# Fitting a nanobody to a Campylobacter tetratricopeptide repeat protein

How does a binder grip a surface where oily and charged groups lie side by side? This largely helical site on a Campylobacter tetratricopeptide repeat protein mixes aromatic and aliphatic side chains with amides and acids, which give up water at a cost unless they find polar partners.

Target sequence: MVKFTLVGYLLGCANLGSLYEQGLGVKKDAQKAGEIWRKACEAKDGMSCFNLGTLYYNAMLGEKDVANAKNYLQKACAYGWNDGCEAAEAIEKAVKR

Starting nanobody: QVQLVESGGGLVQAGGSLRLSCAASGRTSLIRYMGWFRQAPGKEREFVAVVKWSSGSTDYAHSVKGRFTISRDNAKNTVYLQMNSLKPEDTAVYYCAVQEIFAVANRFGYWGQGTQVTVSS

Modelled complex:
């Protein structure tokens, strides 16, 4: 399902960051989302590492930061979030061009 | 960015079939998932089906499993939805959507304008 439900992980750190990133029920705040996901990534939550990497890649925390994006996407991969592996590889291929 | 154009909607009797198509254009090199959502009048948009672009793996909403089949043609950047055994409750506007590789998890960032499917009893 695309929508969040109240079953399962709605209030986990990854989901809380998403509320701030999207502005759902709170003022939209990419910096706050980044802070939440950074802490969760330090606790080895792969999805949060992935989301933080996307914020760096999409210039949501300042200028586009491909080096930080790659670093966090690689952590996402290492922590079992496969989309992180694919995203980090996509950055690698783009750099070689 | 990515532009999405749906086609194939229409009016059909219950028990009938329709096939929807959605062609992606623009920056298509970063597609991770392509899928279909639908919205009936007065209801929230709901997930229907998705295909992972790299692998062809699919997933479906419970309400359409066994009746709908999503497929892709990577060369044409096109996704299809074969809808069989249609019921009046399948009546909705059907939207094509794309998730890019660098999108926040579980978030589709590009959407088509939608195509109407009406199933009469």
């Amino acid at each position: 399902m695309v929508k969040f439900t109240l079953v399962g992980y709605l209030l986990g750190c990854a989901n809380l960051g998403s509320l701030y990133e999207q502005g759902l029920g709170v003022k939209k705040d990419a910096q706050k989302a980044g802070e939440i996901w950074r802490k969760a990534c330090e606790a080895k939550d792969g999805m949060s590492c992935f989301n933080l990497g996307t914020l760096y890649y999409n210039a949501m925390l300042g200028e586009k930061d491909v080096a930080n994006a790659k670093n966090y996407l690689q952590k996402a991969c290492a922590y079992g979030w496969n989309d992180g592996c694919e995203a980090a590889e996509a950055i690698e291929k783009a750099v070689k061009r | 960015q990515v532009q999405l154009v749906e086609s194939g909607g229409g009016l059909v009797q219950a028990g009938g079939s329709l096939r929807l198509s959605c062609a992606a254009s623009g920056r298509t090199s970063l597609i991770r998932y392509m899928g279909w959502f639908r919205q009936a009048p007065g209801k929230e948009r709901e997930f229907v089906a998705v295909v992972k672009w790299s692998s062809g793996s699919t997933d479906y909403a419970h309400s359409v499993k066994g009746r709908f089949t999503i497929s892709r043609d990577n060369a044409k950047n096109t996704v299809y939805l074969q809808m069989n055994s249609l019921k009046p409750e399948d009546t909705a506007v059907y939207y094509c959507a794309v998730q890019e590789i660098f999108a926040v998890a579980n978030r589709f960032g590009y959407w088509g304008q939608g195509t109407q499917v009406t199933v009469s009893s």

Numbering runs sequentially along each chain, without an antibody scheme. All structures and binding outcomes here come from computer models and their evaluation, not from measurement.

Initially, the nanobody's CDR1 and CDR2 loops meet target Asp83 and Glu86, while CDR3 supplies nonpolar contacts, backbone hydrogen bonds and a salt bridge. Each candidate changes the current lead, at first this starting nanobody, and is compared with it.

## Ala105→Thr

What does threonine do at CDR3 position 105?

Prediction: The change is predicted to be tolerated, leaving the lead as it is. Alanine rests against target Met47 and Phe50. Threonine trades Phe50 for Trp81, keeps the backbone hydrogen bond to target Asn51 and adds another, with no net benefit.

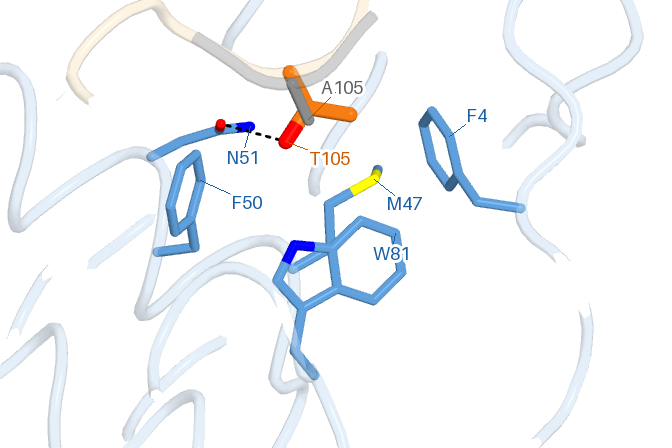
Ala105→Thr near target Met47, Phe50, Asn51 and Trp81, with the old side chain gray, the new one orange and target residues blue. Only one of the repeated predictions is pictured each time, with dashes for its possible hydrogen bonds; a bond that most other predictions lack is treated as absent in the text.

## Ala103→Ser

How does a hydroxyl fare at CDR3 position 103?

Prediction: Serine is predicted to be neutral and is not adopted. Like alanine, it only grazes target Phe50 and Thr54, although binder Val104 settles against target Trp37 and Asn51.

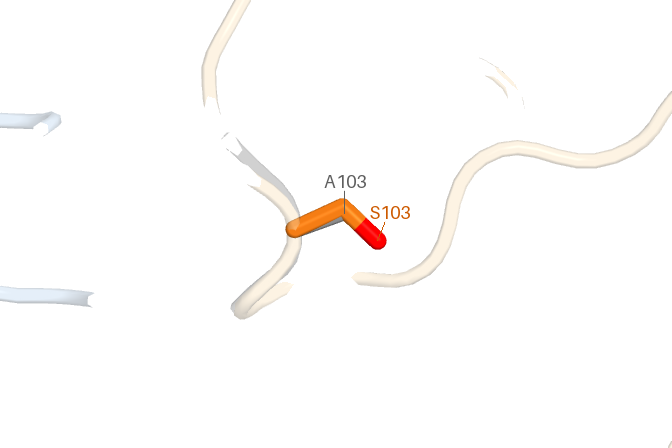
Ala103→Ser, with no target residue close enough to draw.

## Lys52→Ser + Ile101→Tyr

What follows from serine in CDR2 and tyrosine in CDR3?

Prediction: Together they are predicted to be damaging. In the lead, Lys52 forms salt bridges with target Asp83 and Glu86, and Ile101 lies against target Ala87 and Ala90. The candidate cannot be placed reliably, so lost charge and added bulk both remain possible causes.

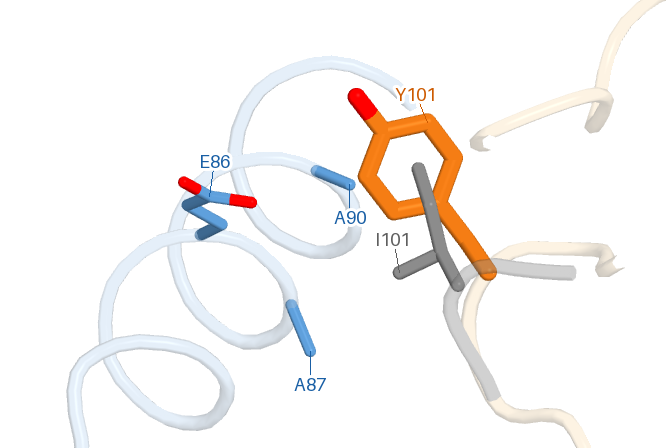
Ile101→Tyr beside target Glu86, Ala87 and Ala90.

## Val104→His

How does histidine compare with valine in CDR3?

Prediction: The models point to a severely damaging change. Valine lightly brushes target Glu21, Trp37, Phe50, Asn51 and Thr54. Histidine yields no dependable binding arrangement; perhaps a rigid, polar ring fits this space poorly.

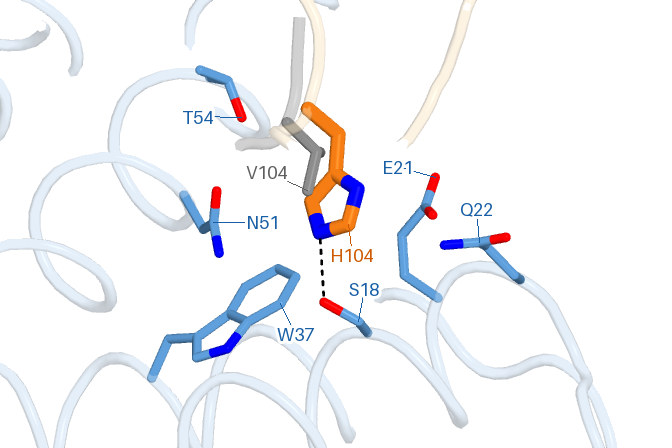
Val104→His among target Glu21, Trp37, Asn51 and Thr54.

## Ser54→Arg + Asp59→Lys

What happens when CDR2 becomes more positive?

Prediction: The pair is predicted to be advantageous and becomes the current lead. Ser54 hardly reaches target Glu86, whereas arginine lies along it and forms a salt bridge with target Glu89. Neither residue at binder position 59 makes lasting contact. Charge complementarity is a plausible explanation, but the credit cannot be divided.

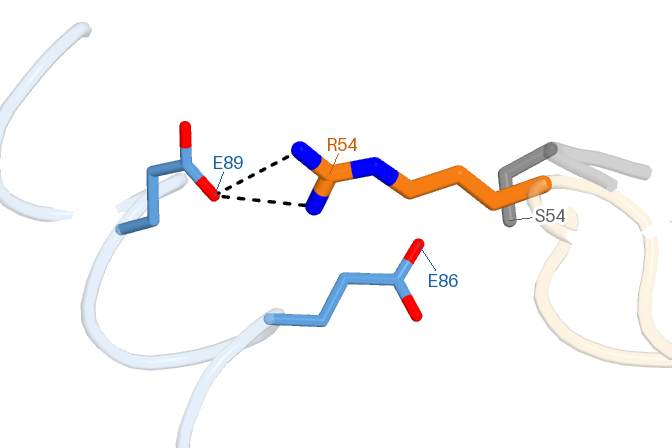
Ser54→Arg with target Glu86 and Glu89.

## Val104→Leu

What about a longer aliphatic side chain at CDR3 position 104?

Prediction: Leucine is predicted to be tolerated, and valine stays. Valine now contacts target Asn51; leucine also reaches Glu21 and Trp37, while binder Ile101 gains target Ala90. There seems to be room here, but no reward for filling it.

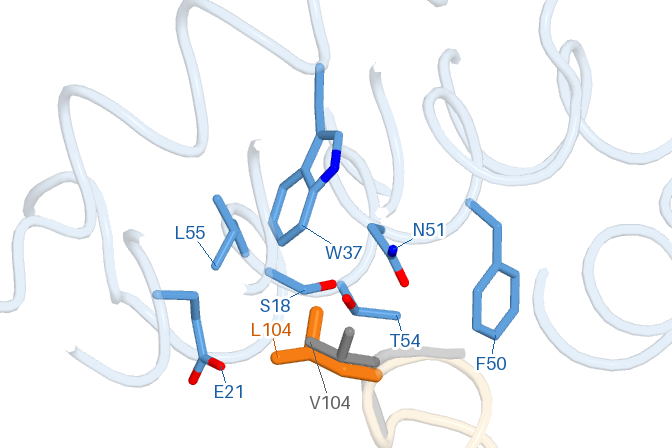
Val104→Leu among target Glu21, Trp37, Phe50 and Asn51.

## Lys52→Asn

What does swapping this CDR2 lysine for an amide do?

Prediction: The expected effect is neutral, so the lead stands. The salt bridges to target Asp83 and Glu86 give way to a glancing contact with Glu86. Binder Arg32 picks up a salt bridge to Glu86, which may compensate.

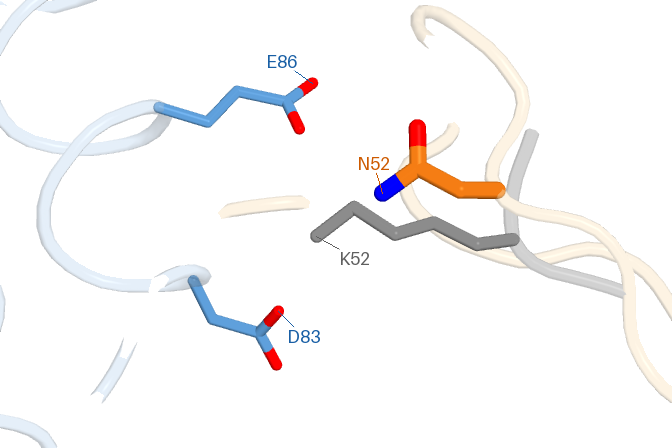
Lys52→Asn facing target Asp83 and Glu86.

## Tyr33→Arg

How does arginine compare with tyrosine in CDR1?

Prediction: Arginine is predicted to be advantageous and is carried forward. Tyrosine leans on target Asp83 and hydrogen-bonds to it. Arginine makes a salt bridge instead, probably a better match for the carboxylate, and binder Ile101 gains contact with target Ala90.

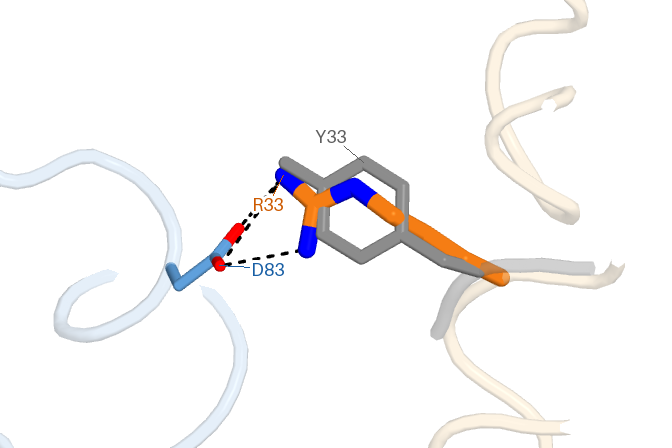
Tyr33→Arg beside target Asp83.

## Arg32→Ser

What happens when the neighboring CDR1 arginine becomes serine?

Prediction: This change is predicted to be advantageous and joins the lead. Arginine touches target Phe50 and forms a salt bridge with Asp83; serine hydrogen-bonds to target Glu86. Binder Ile101 gains target Glu86, and binder Phe102 gains target Ala90. With binder Arg33 already serving Asp83, a smaller neighbor may let CDR3 seat better.

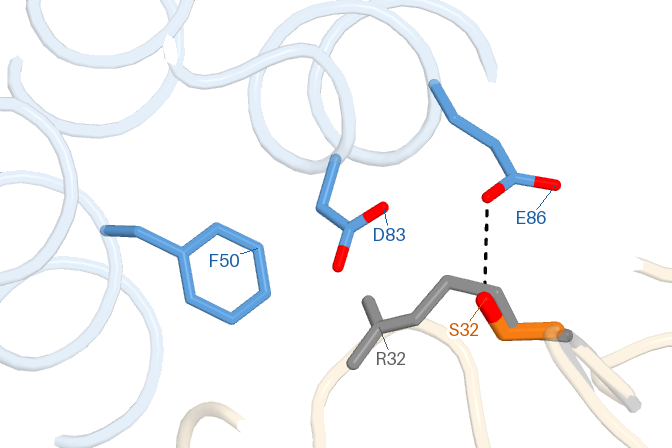
Arg32→Ser near target Phe50, Asp83 and Glu86.

## Ala103→Pro

What does proline do within CDR3?

Prediction: It is predicted to be highly damaging. Proline turns alanine's faint contacts into packing against target Phe50 and a backbone hydrogen bond to Thr54. However, binder Ala105 loses target Met47 and Phe50, and binder Ser32 loses target Glu86. The constrained backbone may distort the loop.

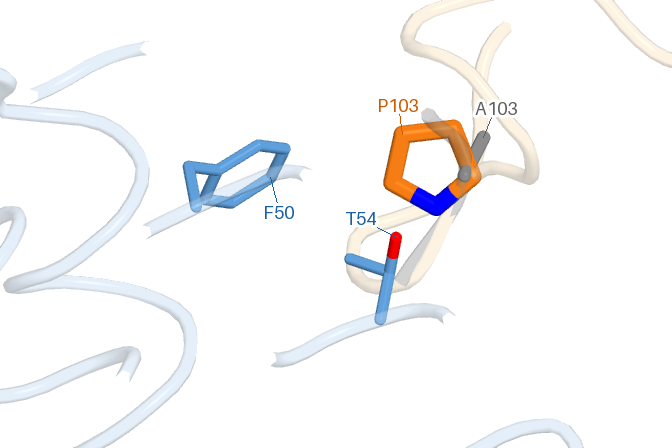
Ala103→Pro next to target Phe50 and Thr54.

## Arg54→Tyr + Val104→Glu

How do tyrosine in CDR2 and glutamate in CDR3 fare together?

Prediction: A strongly damaging effect is expected. Tyrosine abandons the salt bridge that Arg54 now makes with target Glu86. Glutamate contacts target Trp37 and hydrogen-bonds to Ser18, but sits nearer than is comfortable to negatively charged Glu21. Binder Ser32 and Ile101 also lose Glu86. Lost attraction and new repulsion could both contribute.

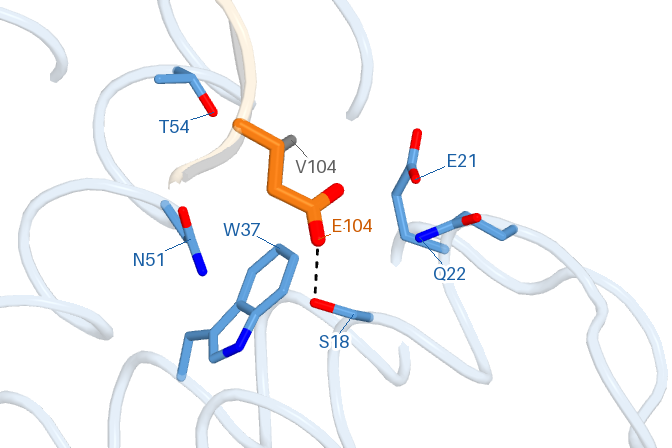
Val104→Glu near target Ser18, Glu21 and Trp37.

## Phe102→Trp + Ala103→Gln

What comes of enlarging adjacent CDR3 residues?

Prediction: The combination is predicted to be very damaging. Phe102 nestles among target Tyr57, Leu73, Ala87, Ala90 and Ile91; tryptophan keeps these except Leu73. Glutamine, like alanine, only skims target Phe50 and Thr54. Binder Ser32 and Ile101 lose target Glu86, suggesting a shifted fit that either change could cause.

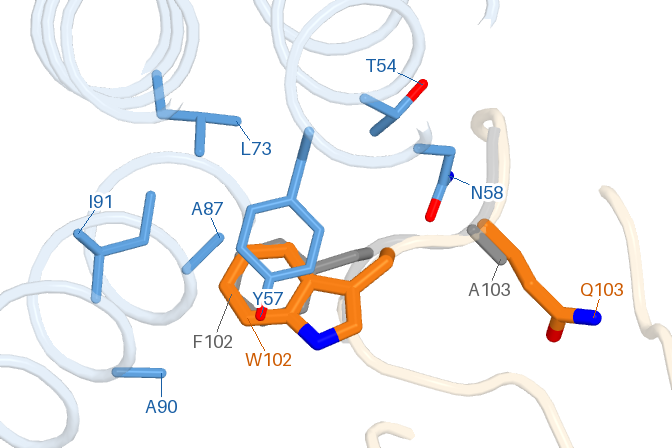
Phe102→Trp + Ala103→Gln with target Thr54, Tyr57, Leu73 and Ile91.

## Arg33→Met + Arg54→Asn

What if these CDR1 and CDR2 arginines become uncharged?

Prediction: Doing so is predicted to be damaging. Methionine loses the salt bridge to target Asp83 and finds no stable partner, while asparagine reduces the salt bridge with target Glu86 to a hydrogen bond. Weaker charge pairing is the likely reason.

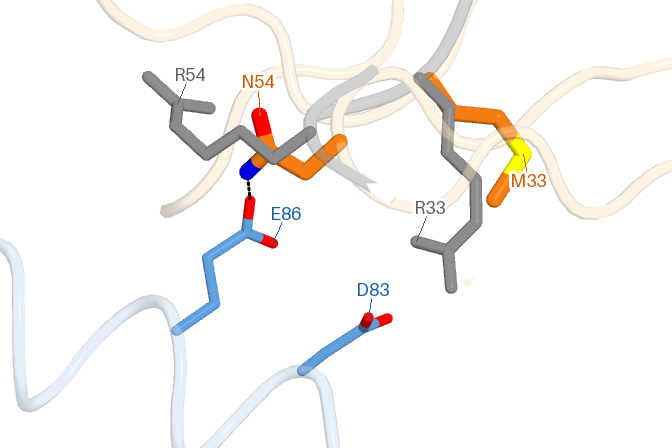
Arg33→Met + Arg54→Asn opposite target Asp83 and Glu86.

## Arg54→Lys + Phe102→Trp

What does lysine in CDR2 do alongside tryptophan in CDR3?

Prediction: The modelled result is severely damaging. Lysine loses arginine's salt bridge to target Glu86 and approaches the similarly charged target Lys93. Tryptophan keeps the backbone hydrogen bond to target Asn58 but loses Leu73 and Ala87. Neither change is tested alone, so the blame stays unassigned.

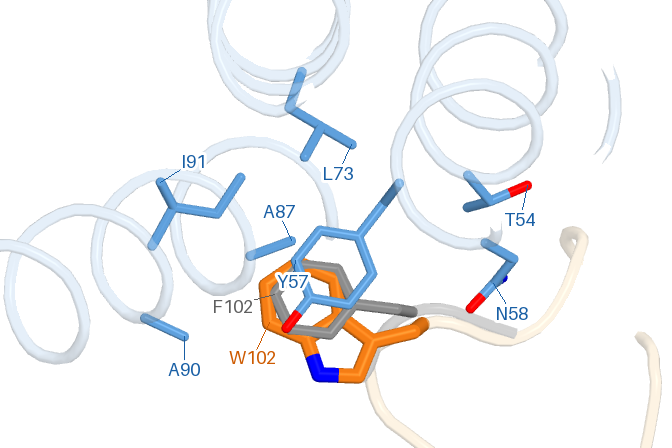
Phe102→Trp among target Tyr57, Asn58, Leu73 and Ala87.

## Phe102→Ile

How does an aliphatic residue compare with this CDR3 aromatic?

Prediction: Isoleucine is predicted to be heavily damaging. It retains target Tyr57, Ala87, Ile91 and the Asn58 backbone bond and gains Thr54, but loses Leu73 and Ala90. Binder Ser32 also loses target Glu86. The pocket seems to depend on phenylalanine's shape and reach as well as its oiliness.

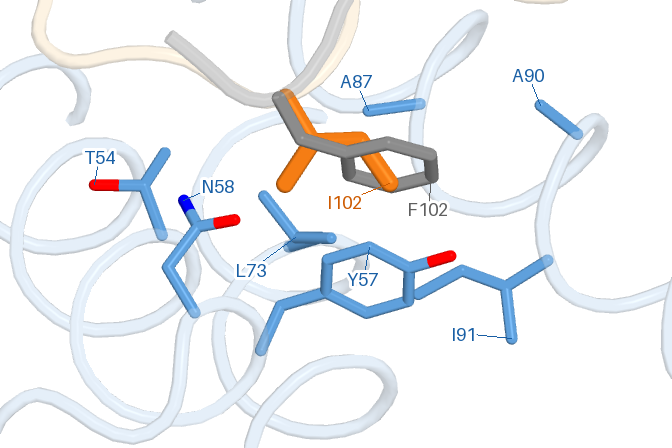
Phe102→Ile among target Thr54, Tyr57, Leu73 and Ala90.

## Ser32→Asn

What does an amide do at CDR1 position 32?

Prediction: Asparagine is predicted to be tolerated, and serine stays. The hydrogen bond moves from target Glu86 to Asp83, so either acid seems an adequate partner. Binder Ala105 loses target Phe50 and binder Arg54 nears target Lys93, without a net penalty.

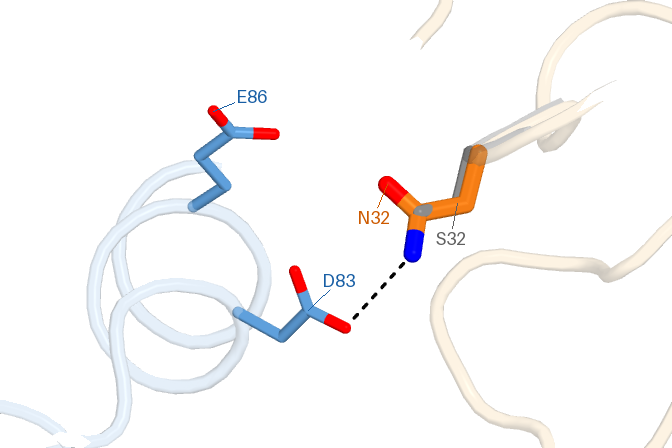
Ser32→Asn with target Asp83 and Glu86.

## Arg54→Trp + Gln99→Ala

What follows from tryptophan in CDR2 and alanine in CDR3?

Prediction: This pair is predicted to be damaging. Tryptophan gives up arginine's salt bridge to target Glu86 and makes no persistent contact. Binder Ser32 loses Glu86 too, and binder Phe102 loses target Ala90. Position 99 has no stable target contact either way, though an indirect effect remains possible.

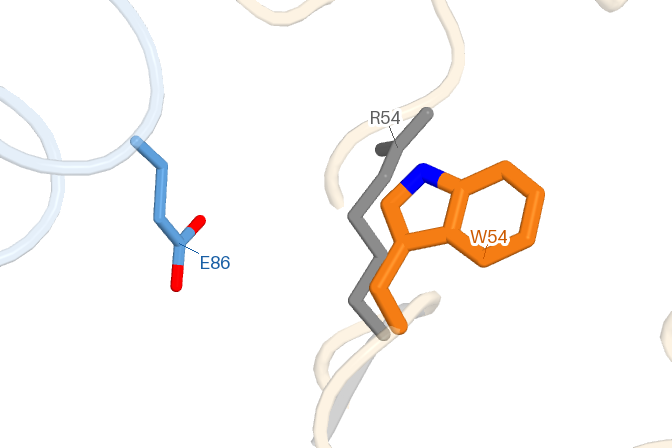
Arg54→Trp beside target Glu86.

## What this target wants from a binder

The best design carries Arg32→Ser + Tyr33→Arg + Ser54→Arg + Asp59→Lys. It is predicted to be greatly advantageous relative to the start, with a confidently modelled interface.

Final nanobody: QVQLVESGGGLVQAGGSLRLSCAASGRTSLISRMGWFRQAPGKEREFVAVVKWRSGSTKYAHSVKGRFTISRDNAKNTVYLQMNSLKPEDTAVYYCAVQEIFAVANRFGYWGQGTQVTVSS

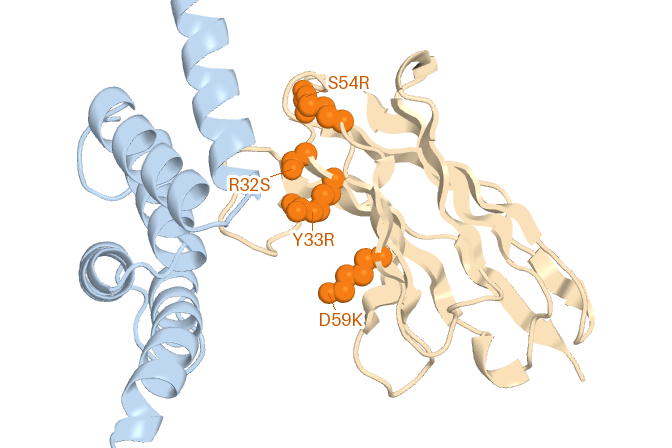
The final complex, with the target pale blue, the binder pale orange and side chains that differ from the start as orange spheres.

The predictions favor a CDR3 built around Phe102, which fills the target's Tyr57, Leu73, Ala87, Ala90 and Ile91 pocket and hydrogen-bonds through its backbone to Asn58. Binder Ile101 covers target Glu86 and Ala87, binder Ala105 meets target Met47, Phe50, Trp81 and Asn51, and binder Arg107 pairs with target Glu21. Alanine or serine suits binder position 103, valine or leucine 104, and alanine or threonine 105.

At the target's acids, the predictions favor well-placed charges: binder Arg33 for Asp83 and Arg54 for Glu86, with serine or asparagine at 32. Arginine at 54 is supported only by paired changes, and the lysine at 52 appears replaceable by asparagine.

The models argue against isoleucine at binder position 102, proline at 103 and histidine at 104. Tryptophan at 102 and glutamate at 104 also look unfavorable, though each appears only alongside another change.